# Substitutions in an antibody against a bacterial DUF2442 domain-containing protein

The target, a bacterial DUF2442 domain-containing protein: MIFHKIKNVKAMDNLILKIIFENEEVRYYDVKNLICEHKDFEILKDINLFTLVKVDTGGYGISWNDELDISCNTLYYSHYSPS

The starting antibody Fv, numbered sequentially along each chain: VH: EVKLHQSGAELVNPGASVKISCKAPGYSFAFHNIEWVKQRPGHGLEWIGEILPYPGFINYNEKFKDKATFTADTSSNTAYMQLSSLTSDDSAVYYCAKQPLLYWGQGTTVTVSS VL: DIELTQSPSSMYASLGERVTITCKASQDIDDFLNWFQQKPGKSPKTLIYHTDNLLDGVPSRFSGSGSGQDYSLIISSLEFEDMGIYYCLQDYGLPWTFGGGTKLELK

Modelled complex:
């Protein structure tokens, strides 16, 4: 599959991410569903960790730390997004 | 830096199957493409295909679609590649990689006895 | 499939020399060209992604250039640790394909 690379990510209120892709598409993601389905992401309820999100090298994903990251294609095709 | 850990070397008979594991450290396994690559001396590198466990996509290189089968176990953060109907042409080093070939596993050598 | 033709297949170079390795694609790949190094008995190590972006921890003597079908990896001043085989890879279109490799040896 082609890579829908990420240009920028911003942590918003209520565990929402704003993601800008390299093609300038903007998508908002509600991380609460991710946390509900995947226990390892529960630590993102800590706002100090949640706001540390950064775009990975090459735009291939986003990371909060060395253990918690999500690829650009998961974010692009994911059903975790608020509509 | 993310490091992938692969299962150990395999010595197998022709016609058998082998299953190679690839474990990613951390908790984000399901949310990344895992790429599989074959390397033989004198034949270079070949992309076998990829798996994205969430939301659930598999792409095989057409050349390998009848040879390789990808699975994943999200509870153990492990991807698997099964190679079937082994022949001497399948003797190679097999790599998994994450974040499209940016972080490689250590490789798994498969030797098909003649 | 998109073919990558890598040149030269092997070369000898001296310490401190400028080394250039080329990769030509069979079609325009829109800068989706990556470079990696492999030392004997080791896993590949990615050096450069998307034509000219150096991966963290890769020495600044490595650089990439190119566009369209024509791409190059450049080592500005060769060091002993740079010996190995260099591969290009396109991630523009499926299936992903690799160049044939360039073996770099100390003269």
């Amino acid at each position: 599959m082609i890579f829908h690379k990420i240009k920028n990510v911003k942590a918003m209120d209520n565990l929402i991410l704003k993601i800008i892709f390299e093609n300038e598409e903007v998508r908002y993601y509600d991380v609460k569903n991710l946390i509900c389905e995947h226990k390892d992401f529960e630590i993102l309820k800590d706002i100090n960790l949640f706001t540390l999100v950064k775009v990975d090298t090459g735009g291939y994903g986003i990371s909060w730390n060395d253990e918690l990251d999500i690829s650009c294609n998961t974010l692009y095709y994911s059903h975790y997004s608020p509509s | 830096e993310v490091k992938l850990h692969q299962s150990g070397a395999e010595l197998v008979n022709p016609g058998a199957s082998v299953k190679i594991s690839c474990k990613a450290p951390g908790y984000s396994f399901a949310f990344h493409n895992i790429e599989w690559v074959k390397q033989r001396p004198g034949h270079g590198l070949e992309w076998i295909g990829e798996i994205l466990p969430y939301p659930g996509f598999i792409n095989y290189n057409e050349k390998f679609k009848d040879k390789a089968t990808f699975t994943a176990d999200t509870s153990s953060n492990t991807a698997y590649m099964q190679l079937s109907s082994l022949t001497s042409d399948d003797s190679a080093v097999y790599y998994c990689a994450k974040q499209p070939l940016l972080y490689w596993g250590q490789g798994t050598t498969v030797t098909v006895s003649s | 499939d998109i073919e990558l033709t890598q040149s030269p297949s092997s070369m000898y170079a001296s310490l401190g020399e400028r080394v250039t390795i080329t990769c030509k694609a069979s079609q325009d790949i829109d800068d989706f060209l990556n470079w990696f190094q492999q030392k004997p008995g080791k896993s590949p190590k990615t050096l450069i992604y998307h034509t000219d972006n150096l991966l963290d921890g890769v020495p600044s003597r490595f650089s990439g250039s190119g566009s369209g079908q024509d791409y190059s990896l450049i080592i500005s001043s060769l060091e002993f640790e740079d010996m190995g085989i260099y591969y290009c890879l396109q991630d523009y279109g499926l299936p992903w394909t690799f160049g044939g490799g360039t073996k770099l040896e100390l003269k």

All structures and changes in binding described here were predicted by computation, and none was confirmed by measurement.

## Light His50→Asp + light Asp91→Asn

This pair vs. the starting design: predicted stronger. In CDR-L2, light His50 had only grazed target Lys5. Asp formed a salt bridge with that lysine and lay against target Tyr60, hydrogen bonding to it. In CDR-L3, light Asn91 settled against target Phe3, which Asp had hardly reached. The new charge pair was a plausible source of the gain, though neither substitution was tested alone. This variant became the reference, the best design so far and the base for further changes.

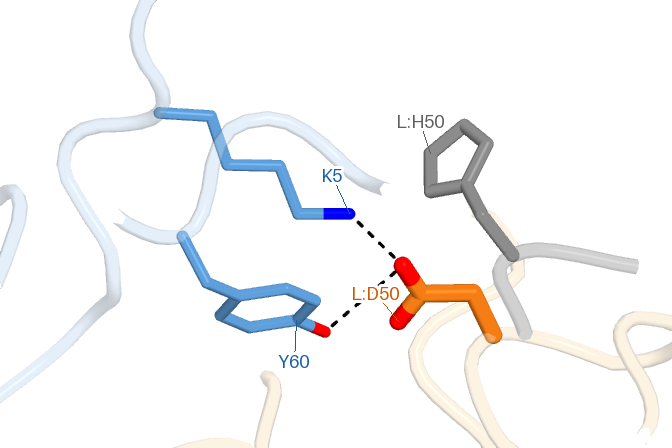
Light His50→Asp beside target Lys5 and Tyr60, with the old side chain in gray, the new one in orange and target residues in blue. In every panel, a dashed line is a polar contact in that particular model; only those that persist from model to model count as bonds in the text.

## Heavy Ser28→His + light Tyr49→Leu

What these substitutions did, basically, was sharply reduce predicted binding. Heavy Ser28, in CDR-H1, had hydrogen bonded to the backbone of target Glu67 and Asp69 and to the Asp69 side chain. Light Tyr49, a framework residue, had rested against target Tyr60. The variant could not be placed reliably on the target, so its contacts offered no explanation.

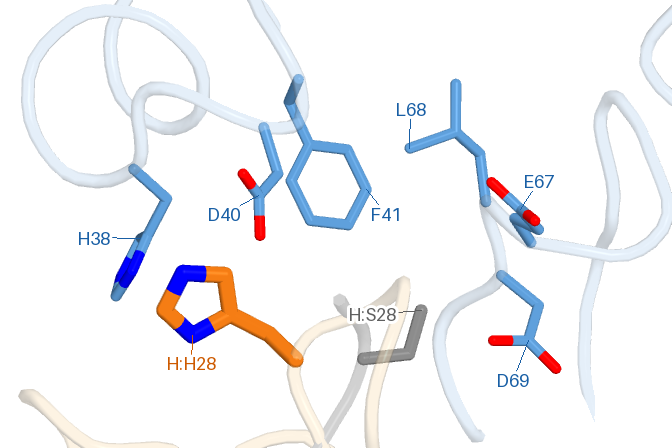
Heavy Ser28→His near target Glu67, Leu68 and Asp69.

## Heavy Tyr27→Phe + heavy Asn59→Ile

Computed scoring placed this variant far below the reference. Heavy Tyr27 had touched target Asp40, Glu67 and Leu68, while Phe kept only Glu67. Heavy Ile59 gained contact with target Met1, but the pose shifted: heavy Ser28 lost its bond to the Glu67 backbone, and light Asp50 no longer lay against Tyr60. New contacts elsewhere, including a salt bridge from heavy Lys98 to target Asp69, apparently did not compensate.

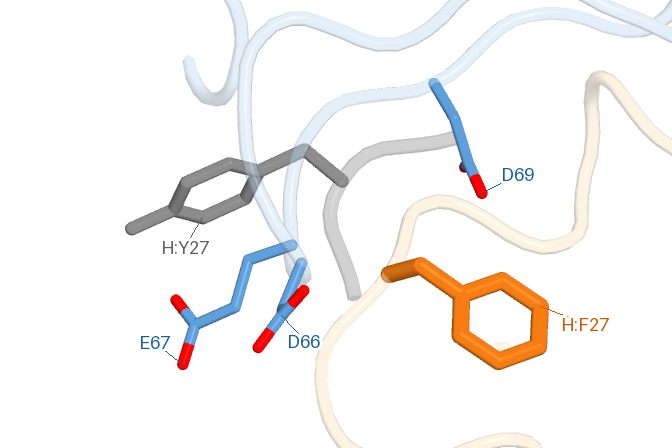
Heavy Tyr27→Phe near target Asp66, Glu67 and Asp69, with the old binder laid onto the new pose.

## Heavy Asn33→Gln + heavy Gln99→Tyr

This variant vs. the reference: stronger in the prediction. Heavy Asn33, in CDR-H1, had scarcely reached target Met1 and Asn73. Gln, one carbon longer, nestled against Met1 and Phe3 and hydrogen bonded to Asn73, so the extra reach seemed useful. In CDR-H3, heavy Tyr99 traded contact with Phe3 for a hydrogen bond to target Asp69. Both substitutions were carried forward.

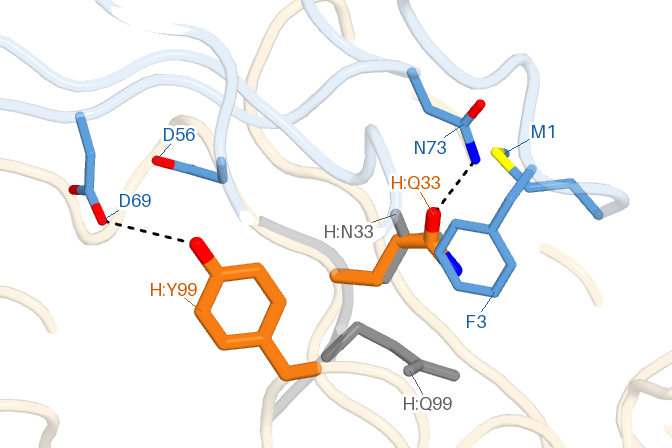
Heavy Asn33→Gln + heavy Gln99→Tyr among target Met1, Phe3, Asp69 and Asn73.

## Heavy Glu50→Asp + heavy Phe57→Ile

The effect of these CDR-H2 substitutions was to boost predicted binding. Heavy Asp50 kept the hydrogen bond to the target Met1 backbone and also fitted snugly against that residue. Heavy Ile57 touched Met1 and Tyr77, as Phe had. Nearby, heavy Gln33 gained a bond to the Met1 backbone, light Leu94 reached target Ile2, and light Trp96 met Met1. The smaller side chains may have let the target's N-terminus seat more closely. This became the reference.

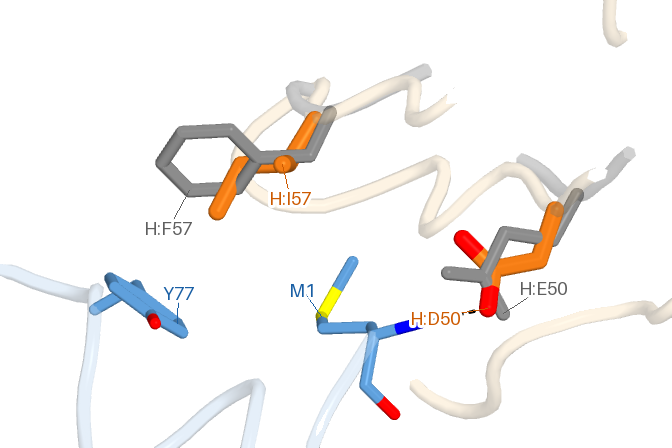
Heavy Glu50→Asp + heavy Phe57→Ile beside target Met1 and Tyr77.

## Heavy Tyr54→Asp + heavy Tyr99→Gln

Computed scoring put this pair above the reference. Heavy Asp54 kept the backbone hydrogen bond to target Thr74 but brought a negative charge close to target Glu37, normally a liability. Heavy position 99 returned to its original Gln, touching target Phe3 where Tyr had by now been touching both Phe3 and Tyr60. These contacts did not explain the gain. Both changes were kept.

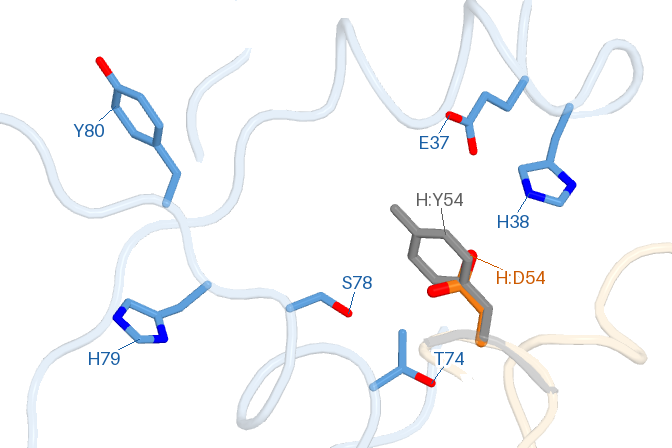
Heavy Tyr54→Asp near target Glu37, His38 and Thr74.

## Heavy His32→Tyr + heavy Asp50→Phe

This pair vs. the reference: predicted much weaker. Heavy Tyr32 preserved the histidine's hydrogen bond to target Asp69 and its contacts with Ile70 and Ser71. Heavy Phe50, however, had no lasting hold on the target, and heavy Gln33, Leu52 and Ile57 all lost their packing against Met1. A bulky ring unable to hydrogen bond probably disrupted the site around the N-terminus.

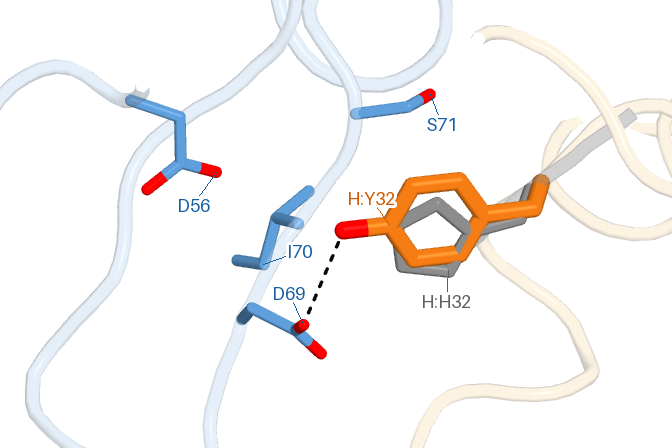
Heavy His32→Tyr beside target Asp69, Ile70 and Ser71.

## Heavy Pro100→Arg + light Leu94→Asp

Together, these substitutions reduced predicted binding. Heavy Arg100 added target Phe3 to the Tyr60 contact that Pro had made. Light Asp94 gave up the leucine's contacts with target Met1 and Ile2, and heavy Gln33 lost its bond to Asn73. A charged group was probably a poor partner for those two greasy side chains, though losing the rigid proline may also have mattered.

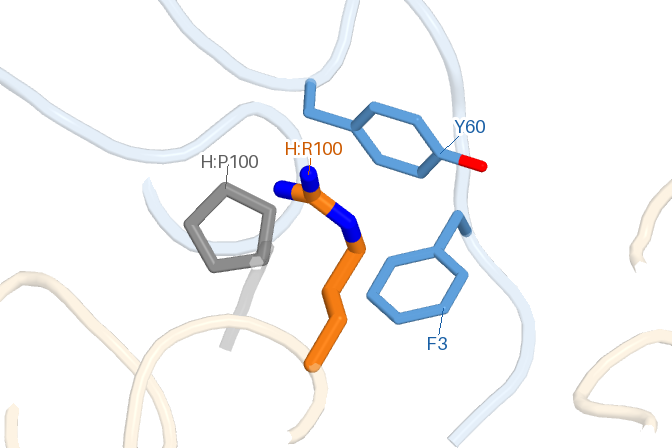
Heavy Pro100→Arg beside target Phe3 and Tyr60.

## Heavy Ser28→His + light Tyr92→Asp

The computed ranking placed this variant below the reference. Heavy His28 still hydrogen bonded to target Asp69 but lost the serine's bonds to the Glu67 and Asp69 backbone. Light position 92 only brushed target Ile2, before and after. The missing backbone bonds, which suit a small hydroxyl, were the likelier cause.

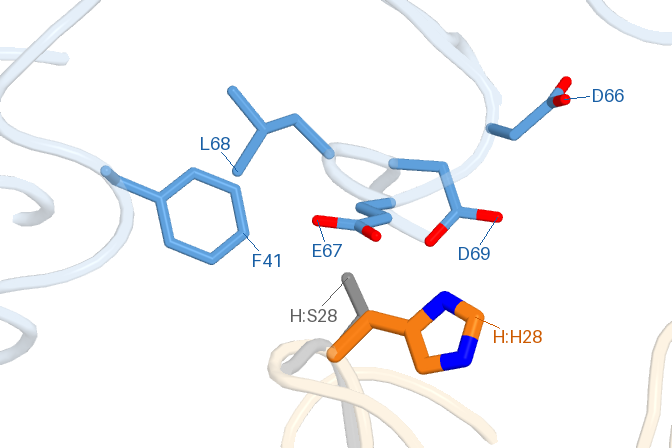
Heavy Ser28→His near target Phe41, Glu67 and Asp69.

## Heavy Ser28→Gly + heavy Asp50→Pro

This variant vs. the reference: far weaker in the prediction. With no side chain, heavy Gly28 lost the hydrogen bonds to target Glu67 and Asp69. Heavy Pro50 still touched target Met1 but no longer bonded to its backbone, and light Leu94 slipped off Ile2. Polar anchors vanished at two separate sites, which could account for the size of the drop.

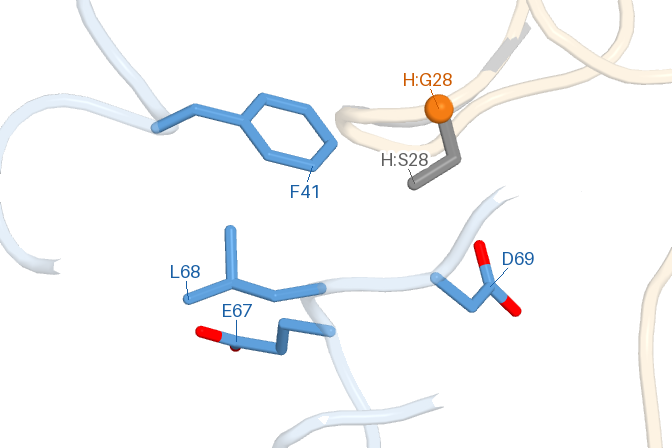
Heavy Ser28→Gly near target Phe41, Glu67 and Asp69.

## Heavy Ser28→Gly + heavy Ile57→Val

What this pair did was lower predicted binding. Heavy Gly28 again made only faint contact with target Asp69, while heavy Val57 kept the contacts with Met1 and Tyr77. Heavy Asp54 picked up a hydrogen bond to target His38, evidently not enough. The milder loss than with Gly28 + Pro50 suggested that Pro50 had carried a cost of its own.

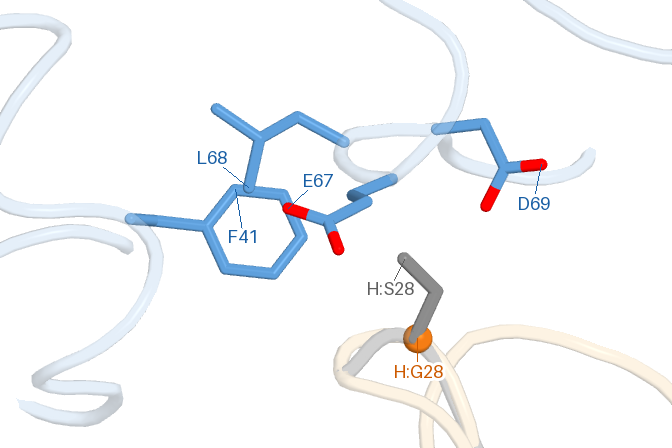
Heavy Ser28→Gly beside target Glu67, Leu68 and Asp69.

## Heavy Gln33→Asn + heavy Asp50→Glu

Computed scoring put these two reversions below the reference. Heavy Asn33 lost the bonds to target Met1 and Asn73 and the contact with Phe3. Heavy Glu50 kept its bond to the Met1 backbone but lost the close fit, and heavy Asn59 and light Leu94 let go of Met1 and Ile2, respectively. The chemical groups were unchanged, which pointed to side-chain length.

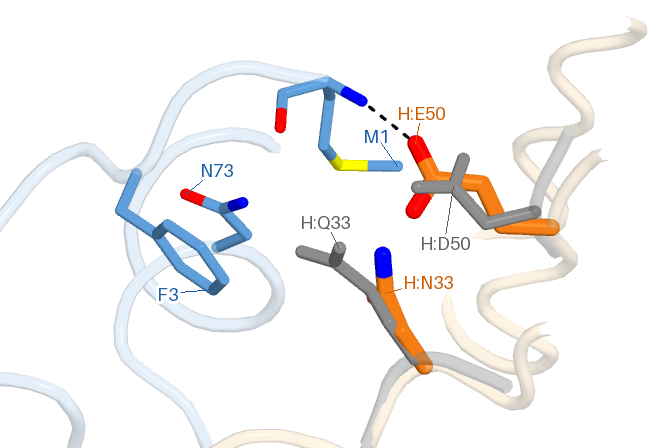
Heavy Gln33→Asn + heavy Asp50→Glu near target Met1, Phe3 and Asn73.

## Heavy Ser28→Tyr + heavy Phe31→Gly

This pair vs. the reference: predicted much weaker. Heavy Phe31 had filled a largely hydrophobic patch formed by target Leu34, His38, Phe41, Ile70 and Thr74. Gly kept only the main-chain bonds to Ser71 and Thr74. Heavy Tyr28 reached into much of the vacated patch but gave up the serine's hydrogen bonds. A ring supplied from another position apparently could not replace the original arrangement.

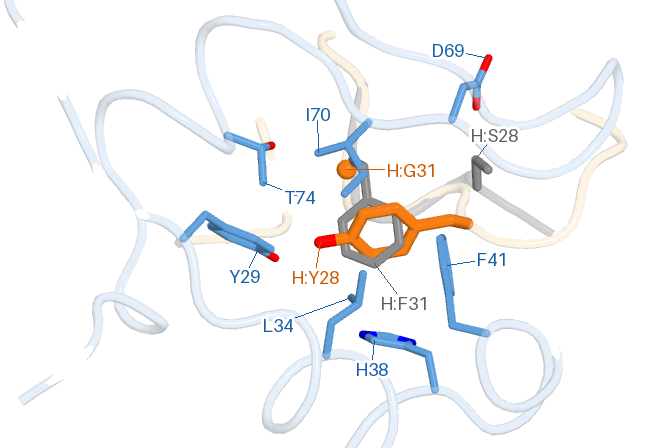
Heavy Ser28→Tyr + heavy Phe31→Gly at target Leu34, His38, Phe41 and Ile70.

## Heavy Asp54→Arg + heavy Pro100→Leu

The net effect here was to reduce predicted binding. Heavy Arg54 replaced the like-charge pairing with a salt bridge to target Glu37, and heavy Leu100 touched target Phe3 as well as Tyr60. Both looked helpful, so the contacts did not explain the loss. Pro100 may have been holding CDR-H3 in shape, but its effect was never isolated.

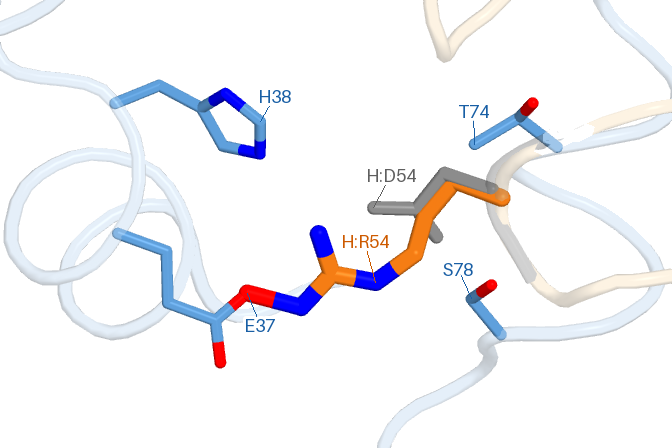
Heavy Asp54→Arg near target Glu37, His38 and Thr74.

## Heavy Phe31→Tyr + light Tyr49→Val

The computed ranking placed this variant far below the reference. Heavy Tyr31 kept the phenylalanine's contacts and added a hydrogen bond to target Glu37, while light Val49 lost the contact with target Tyr60. Both variants that replaced light Tyr49 fared much worse, hinting that its ring mattered, although a hydroxyl in the Phe31 patch could also have been costly.

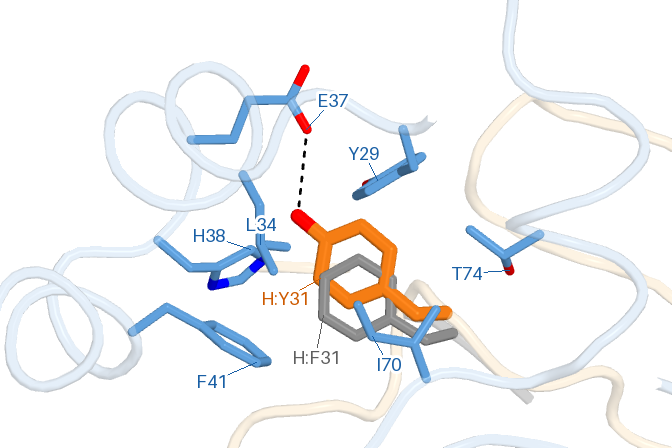
Heavy Phe31→Tyr among target Leu34, Glu37, His38, Phe41 and Ile70.

## The final design

The best design came from heavy Tyr54→Asp + heavy Tyr99→Gln. Relative to the start, it carried heavy Asn33→Gln + Glu50→Asp + Tyr54→Asp + Phe57→Ile and light His50→Asp + Asp91→Asn. It was predicted to bind far better than the starting design, with a confidently modelled interface.

Its sequence: VH: EVKLHQSGAELVNPGASVKISCKAPGYSFAFHQIEWVKQRPGHGLEWIGDILPDPGIINYNEKFKDKATFTADTSSNTAYMQLSSLTSDDSAVYYCAKQPLLYWGQGTTVTVSS VL: DIELTQSPSSMYASLGERVTITCKASQDIDDFLNWFQQKPGKSPKTLIYDTDNLLDGVPSRFSGSGSGQDYSLIISSLEFEDMGIYYCLQNYGLPWTFGGGTKLELK

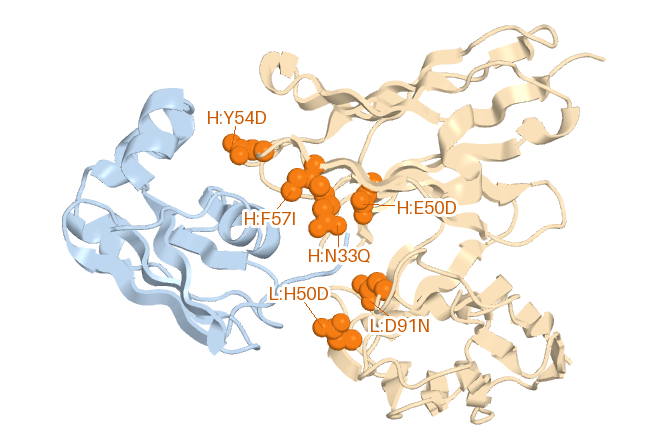
The final complex, with the target in pale blue, the binder in pale orange and side chains that differ from the start as orange spheres.

## What the target wants from a binder

In CDR-H1, the predictions favored a small hydroxyl at heavy 28 for target Glu67 and Asp69, and Phe at heavy 31 for the patch around Leu34, Phe41 and Ile70. Heavy Tyr27 and His32 supported that stretch.

Around target Met1, Ile2 and Phe3, they favored polar side chains of the right length, Gln at heavy 33 and Asp at heavy 50, surrounded by hydrophobic ones: heavy Leu52 and Ile57, and light Leu94 and Trp96. At target Lys5 and Tyr60, they favored an acid at light 50, with light Tyr49 and heavy Pro100 against the tyrosine.

Since substitutions came in pairs, individual blame remained uncertain. Still, the predictions argued against replacing heavy Ser28, Phe31, Pro100 or light Tyr49, putting Phe or Pro at heavy 50, or placing a charge at light 94. An added salt bridge or hydrogen bond was no guarantee of better predicted binding.